# Fitting a nanobody to a Bradyrhizobium LexA family protein

A patch of aromatic and aliphatic side chains, mixed with histidines and exposed backbone, poses a double problem: a binder must cover the greasy parts without stranding the polar ones. Here that patch spans helices and a loop of a LexA family protein from Bradyrhizobium, possibly a single domain of it. All structures and binding outcomes below are model predictions, with no assay behind them.

Target: MSQKSGARFTEKQGHYLAFIYTYSHMFGRPPAEADMRRHFGVSPPSVHQMIVTLERNGLIRRRADTPRSIEILVRPENLPILSWLGIKPSKSL

Starting nanobody: EVQLVESGGGLVQAGESLRLSCAASGSISGVLMVGWYRQPPGKQREGVAAIMPLGSLKYAESVKGRFAISKANAKNTVYLQMNSLRPEDTAVYYCKVLTIKGDYWGQGTQVTVSS

Here is the predicted structure of the unmutated complex.
Amino acid sequence: MSQKSGARFTEKQGHYLAFIYTYSHMFGRPPAEADMRRHFGVSPPSVHQMIVTLERNGLIRRRADTPRSIEILVRPENLPILSWLGIKPSKSL
Amino acid sequence: EVQLVESGGGLVQAGESLRLSCAASGSISGVLMVGWYRQPPGKQREGVAAIMPLGSLKYAESVKGRFAISKANAKNTVYLQMNSLRPEDTAVYYCKVLTIKGDYWGQGTQVTVSS
Repeated sequence: MSQKSGARFTEKQGHYLAFIYTYSHMFGRPPAEADMRRHFGVSPPSVHQMIVTLERNGLIRRRADTPRSIEILVRPENLPILSWLGIKPSKSL
Repeated sequence: EVQLVESGGGLVQAGESLRLSCAASGSISGVLMVGWYRQPPGKQREGVAAIMPLGSLKYAESVKGRFAISKANAKNTVYLQMNSLRPEDTAVYYCKVLTIKGDYWGQGTQVTVSS
């Protein structure tokens, strides 16, 4: 039987969740959509659609009219991890 | 258990450069971020630079273009190259590893920039 609280999000969604979590730890507040756009190198509509999807799937909570209001609803144990390797991961990771 | 040892701090003149090192040892698992923080005199500790998930880099706005974070795989070492140093960069600099189990901090290394 698979783990109950395990992977309930796609790999791409997990990377957004991990970014939100780590950004919040680095700067003491959640990222704005612009921070995610710059980090992931994607268009503003793509970031916004991802945020809406994460909220719809119960992975985050936010106030739509308030920047930097994102709250992660996933436990850190379920986030994708960074290998203790170079700045640019290789496939061998 | 992760153990972090910083080195490379010191006293320098404004406009000069320093390179900080943070050697990591021990059992490392579930790493989410590695980075540098600093605590200026009389202020709260603040994030400076980090290696984020997928290996991308993030910097505080105040250091962007002057500081560079990097990592040497073979040495389990994270570096902070600090160029064009200013007196406001004066702080104790800390290395941090954020894991799924919590965070680990180095002891800190003092950087003092005189005018």

Numbering runs sequentially along each chain, not by an antibody scheme. Every change is made to the nanobody's current lead, initially the starting sequence.

## CDR2 and the helical face

What happens with G55T/K58I in CDR2? The predicted effect is strongly positive, and this becomes the current lead. K58 lies against target Y23, M26 and F27, near the like charge of R38; in a shifted pose, I58 packs against F19, T22, M26 and F27. Losing the charge plausibly suits this greasy patch. T55 makes no lasting contact, though the two changes cannot be separated.

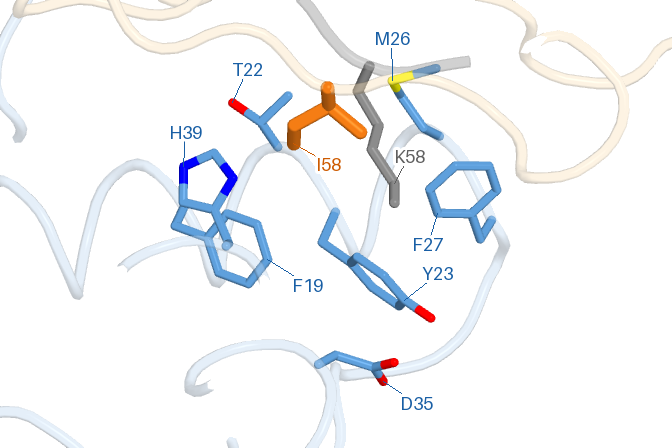
K58I beside target F19, T22, Y23, M26 and F27, with the old side chain gray, the new one orange and the target blue. In every panel, a dashed line is a polar contact in that particular model; the text counts only contacts that most of the models share.

How does A50M/S56L fare? It is expected to hurt and is dropped. M50 adds target T22 to its M26 contact, and L56 spreads over H15, A18, F19 and H39. However, nanobody Y37 loses both M26 and its hydrogen bond to the H25 backbone, so the added bulk may displace existing contacts.

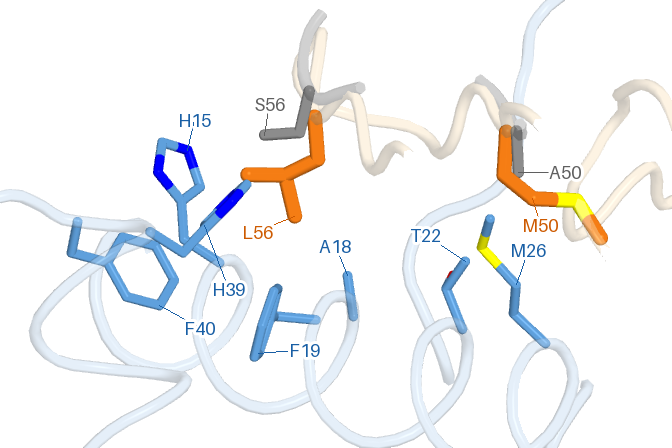
A50M and S56L near target H15, A18, F19, T22, M26 and H39.

## CDR1 and its neighbors

What does M33F do in CDR1? The modelled interface improves greatly, and the change is kept. Methionine contacts only target T22, whereas phenylalanine also reaches H25 and M26. A broad, rigid ring seems to cover this stretch of helix better than a flexible chain.

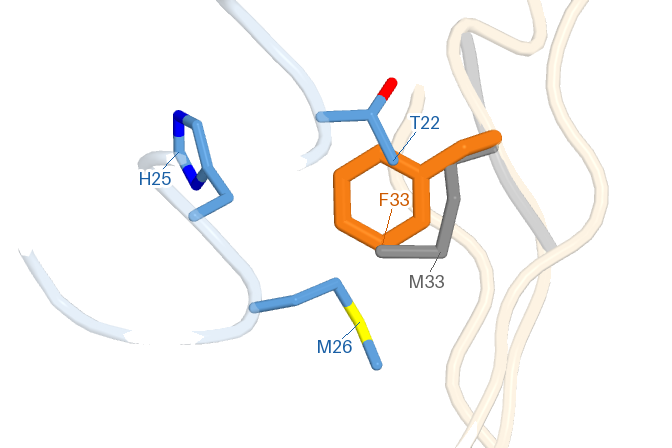
M33F beside target T22, H25 and M26.

What about V31R/L32Y next door? By the model, this variant is far less likely to bind, and it is discarded. In the current lead, V31 packs against target L82 and shares a backbone hydrogen bond with it, while L32 meets Y21 and L79. The variant has no reliable pose, so crowding by the larger, more polar side chains is only a guess.

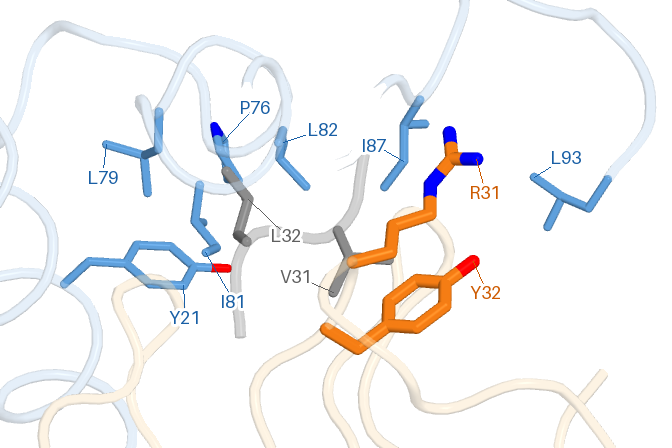
V31R and L32Y with target Y21, L79, I81 and L82.

How does the model respond to F33L/I51E? The interface deteriorates sharply, and neither change is kept. L33 retains target T22 and M26 but loses H25. In CDR2, E51 still meets L82, now placing a charge beside a hydrocarbon side chain. Either could be costly.

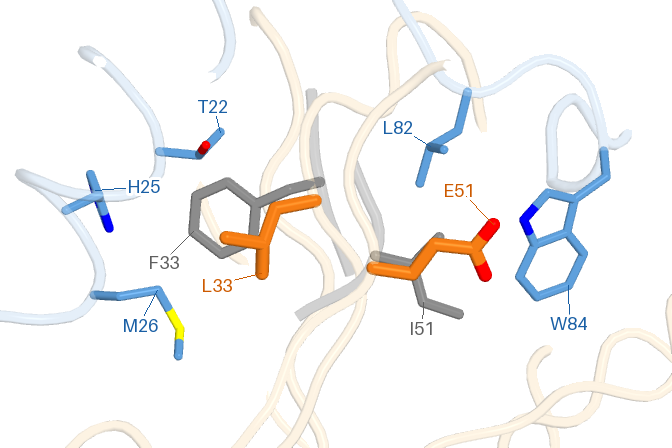
F33L and I51E near target T22, H25, M26 and L82.

Does I28L in CDR1 matter? The prediction hardly moves, so I28 stays. Isoleucine touches target W84 and L85, leucine only W84, suggesting that the exact branching is unimportant here.

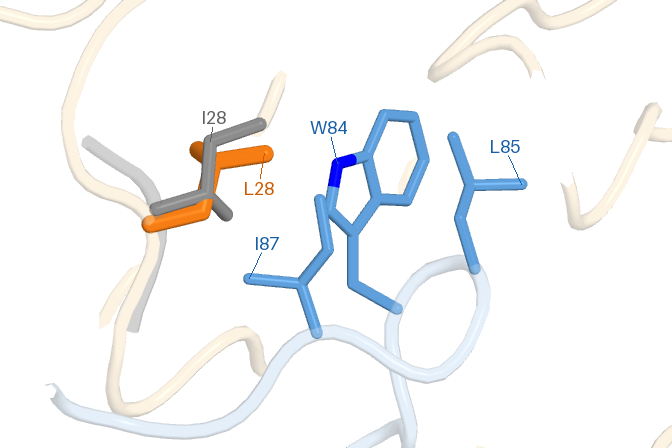
I28L beside target W84, L85 and I87.

## The aromatic patch and the loop rim

What follows from M52F/L98S, in CDR2 and CDR3? The predicted effect is positive, and both enter the current lead. F52 keeps methionine's contacts with target A18, F19 and T22 and adds H39. S98 largely gives up leucine's hold on Y21 and H25, while nanobody F33 gains Y21. The smaller residue may leave room for that ring, but neither change is tested alone.

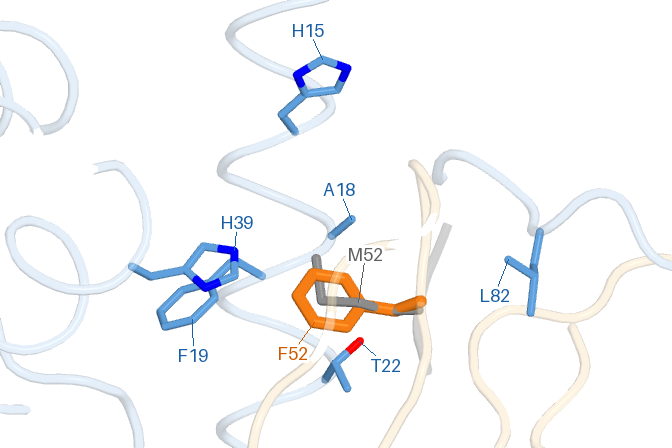
M52F among target A18, F19, T22 and H39.

How does I58L compare? The modelled outcome is about level, and I58 remains. Leucine loses target F19 but keeps T22, Y23, M26 and F27, so either aliphatic shape appears to serve.

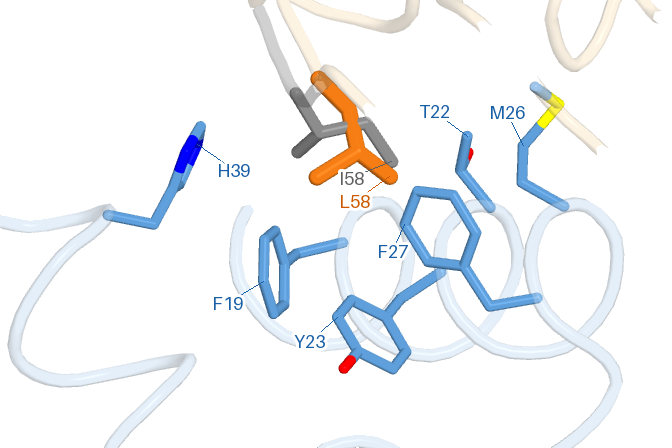
I58L against target F19, T22, Y23, M26 and F27.

What comes of G26I/I28L in CDR1? The pair is expected to hurt badly and is dropped. G26 only grazes target G86 and I87, I28 grazes W84 and G86, and the variant finds no dependable pose. Since I28L alone was neutral on an earlier lead, suspicion falls on G26I: glycine may allow a backbone shape that isoleucine resists.

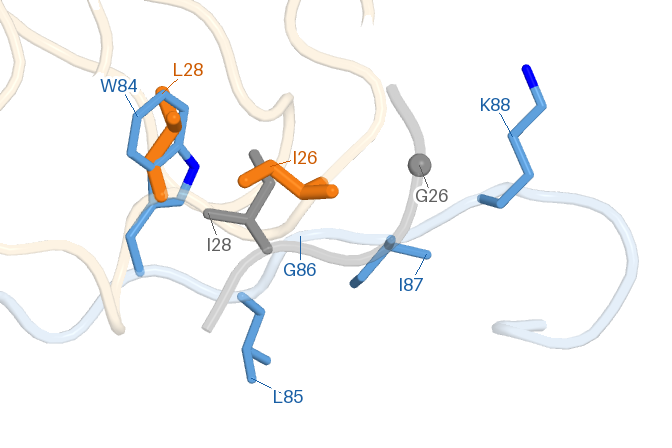
G26I and I28L, laid onto the earlier design's pose, near target W84, L85, G86 and I87.

What does G30M/L57Q bring? The predicted effect is neutral, so neither is adopted. M30 turns a glancing contact with target I81 into packing, and Q57, like leucine, only brushes H39. Nanobody G47 loses its backbone hydrogen bond with M26, which may offset the gain.

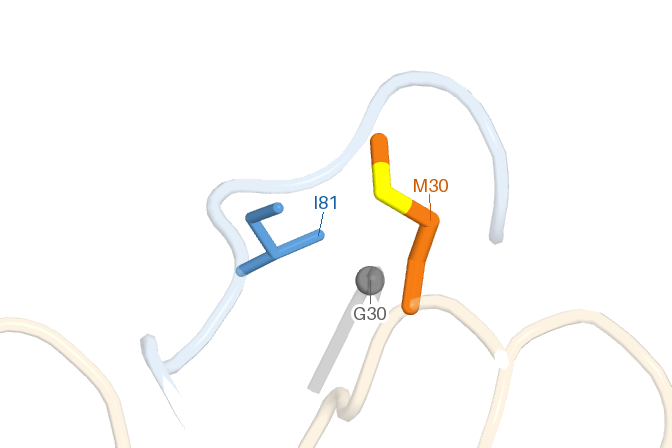
G30M beside target I81.

How does F33Y/I58F turn out? The modelled interface deteriorates markedly, and the pair is set aside. Y33 keeps all of phenylalanine's partners and adds a hydrogen bond to target H25, while F58 loses T22 and M26. The ring at 58 may fit poorly, or burying the hydroxyl may cost more than its bond repays.

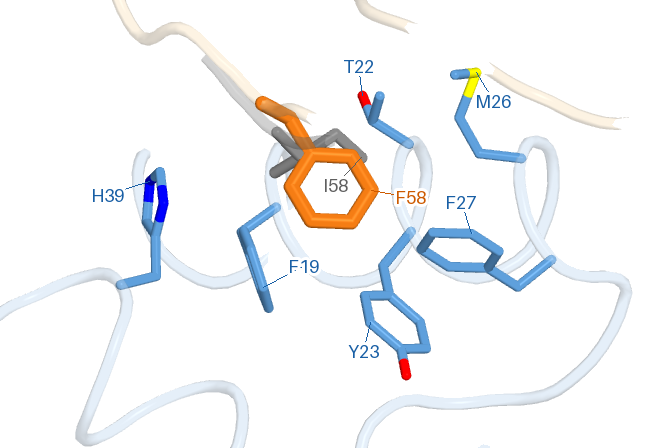
I58F with target F19, T22, Y23, M26 and F27.

Does S27A in CDR1 make a difference? The model sees essentially none, and S27 stays. Neither side chain contacts the target consistently, so the hydroxyl probably contributes little.

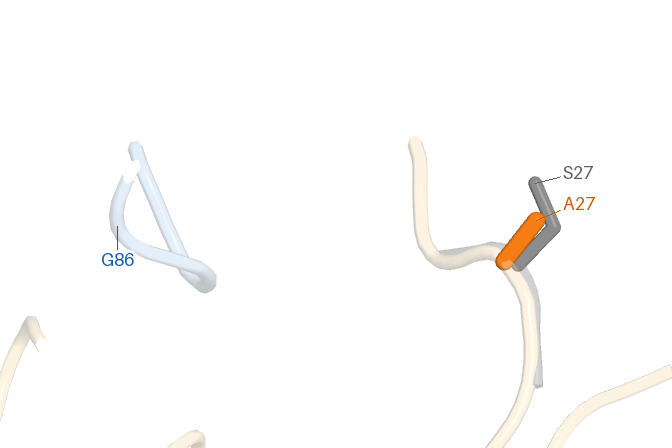
S27A near target G86.

## Along CDR2 and back to CDR1

What is the effect of P53N/Y59L? The design is less likely to bind, by the model, and is not pursued. P53 rests on target P80, I81 and L82; asparagine trades these for packing and a hydrogen bond with H15. Position 59 only skims F27 either way, so the lost nonpolar contact with the loop is the likelier cause.

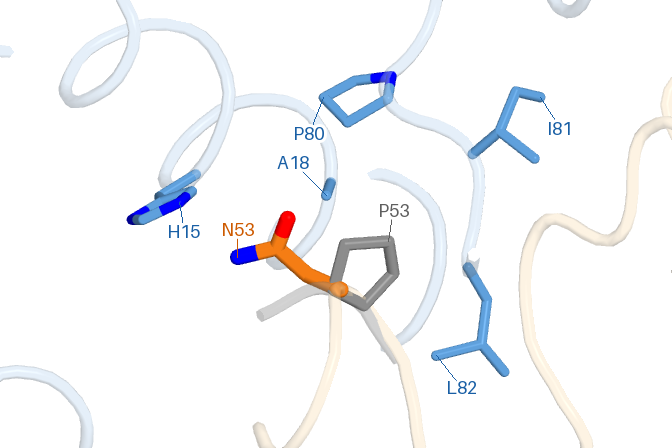
P53N with target H15, P80, I81 and L82.

What happens with F52L? Predicted binding is roughly unchanged, and F52 is retained. Leucine loses target H39 but holds A18, F19 and T22, which suggests that nonpolar coverage matters more here than a ring.

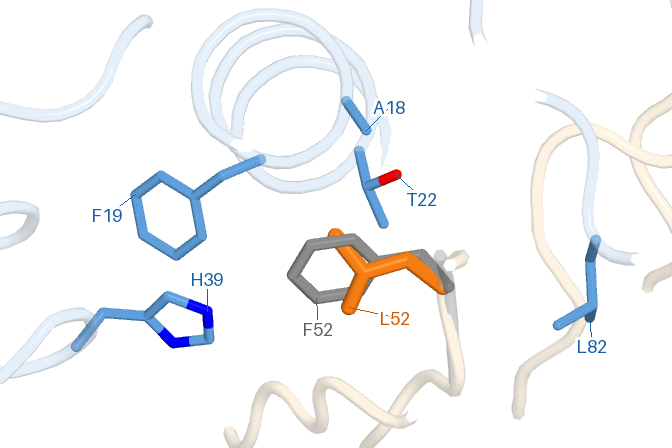
F52L beside target A18, F19, T22 and H39.

And Y59R? It is expected neither to help nor to hurt, so Y59 remains. Both residues make only marginal contact with target F27, and a charge seems tolerable at this edge.

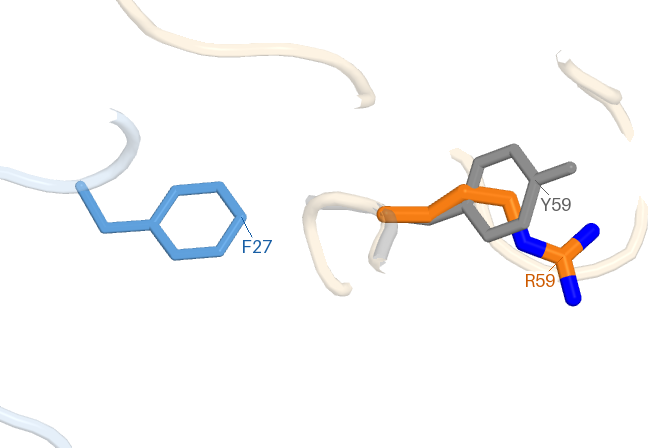
Y59R near target F27.

Where does G26I/V34N in CDR1 lead? The predicted effect is strongly negative, and both are dropped. I26 has no lasting target contact, and N34 loses valine's packing against target W84. Both variants containing G26I fare very poorly, but a polar amide replacing a tryptophan's nonpolar partner could also contribute.

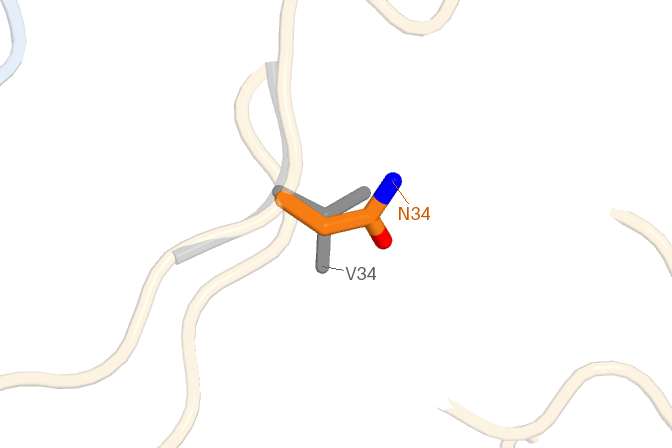
V34N, with the old binder laid onto the new pose and no target residue close enough to draw.

How does I51V fare? The modelled outcome is much the same, and I51 stays. The shorter valine scarcely reaches target L82, so this contact appears dispensable. The earlier loss with F33L/I51E may therefore reflect the charge or the missing ring.

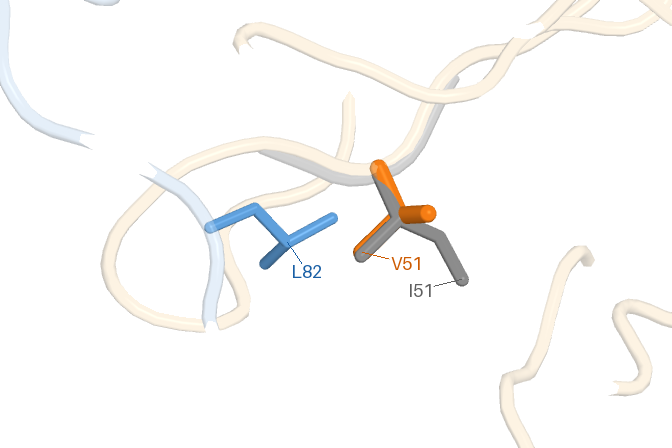
I51V beside target L82.

What does I58S do? It is expected to hurt and is not kept. Isoleucine spans target F19, T22, Y23, M26 and F27, while serine just brushes F27. With leucine tolerated, this single change argues for a medium-sized nonpolar side chain.

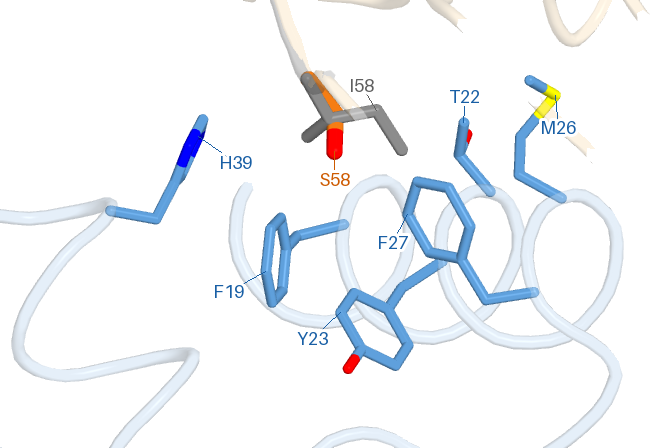
I58S facing target F19, T22, Y23, M26 and F27.

What about I28L/F33S? The modelled interface deteriorates, and the pair is dropped. L28 gains packing against target W84 and L85, but S33 gives up Y21, H25 and M26 and hardly reaches T22. Because I28L was neutral earlier, the lost ring is the probable cause.

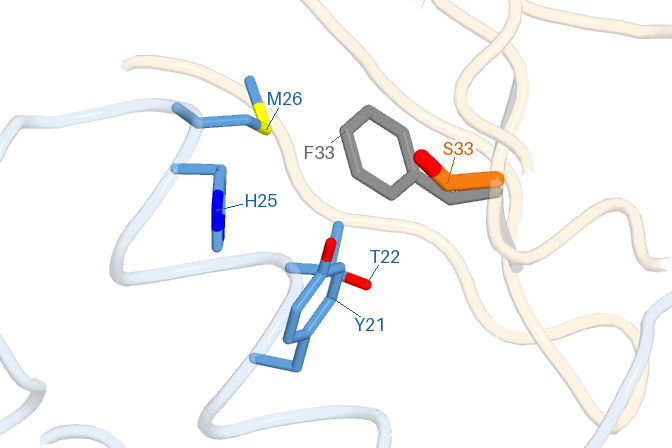
F33S facing target Y21, T22, H25 and M26.

## What this target wants

The best design is the lead from round seven, carrying M33F/M52F/G55T/K58I/L98S. By the model, it is far more likely to bind than the start, and its interface is predicted with confidence.

Final nanobody: EVQLVESGGGLVQAGESLRLSCAASGSISGVLFVGWYRQPPGKQREGVAAIFPLTSLIYAESVKGRFAISKANAKNTVYLQMNSLRPEDTAVYYCKVSTIKGDYWGQGTQVTVSS

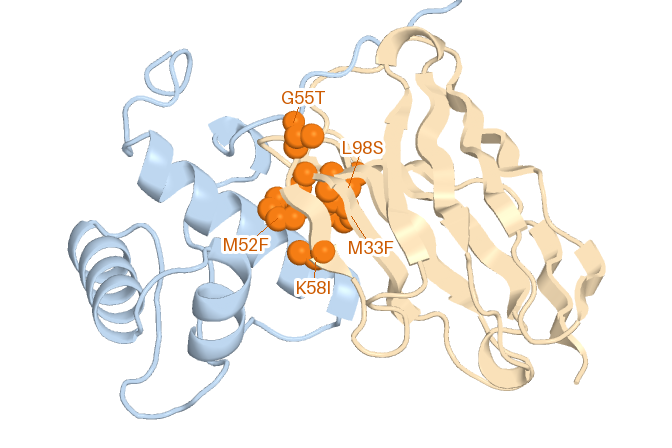
The final complex, with the target pale blue, the nanobody pale orange and side chains that differ from the start as orange spheres.

The predictions favor nonpolar coverage of the target helix from A18 to F27. On the nanobody, that means phenylalanine at 33 over target Y21, T22, H25 and M26; isoleucine or leucine at 58 against Y23, M26 and F27; and phenylalanine or leucine at 52 against A18, F19 and T22. Serine at 98 is compatible with this arrangement.

Around that core, they favor keeping nanobody V31, L32, V34 and P53 against the target loop from L79 to W84, and leaving G26 alone, though this evidence comes from paired changes. Hydrogen bonds from nanobody V31, Y37 and G47 to the target backbone complete the modelled interface. Positions 27, 28, 30, 57 and 59 tolerate at least some substitutions.

The model disfavors serine at 58, probably serine at 33, and the pairs that put a charge at 31 or 51 or extra bulk at 50 and 56. A new hydrogen bond is no guarantee of a predicted gain: the variants with Y33 and N53 each make one, and both lose nonpolar packing and fare worse.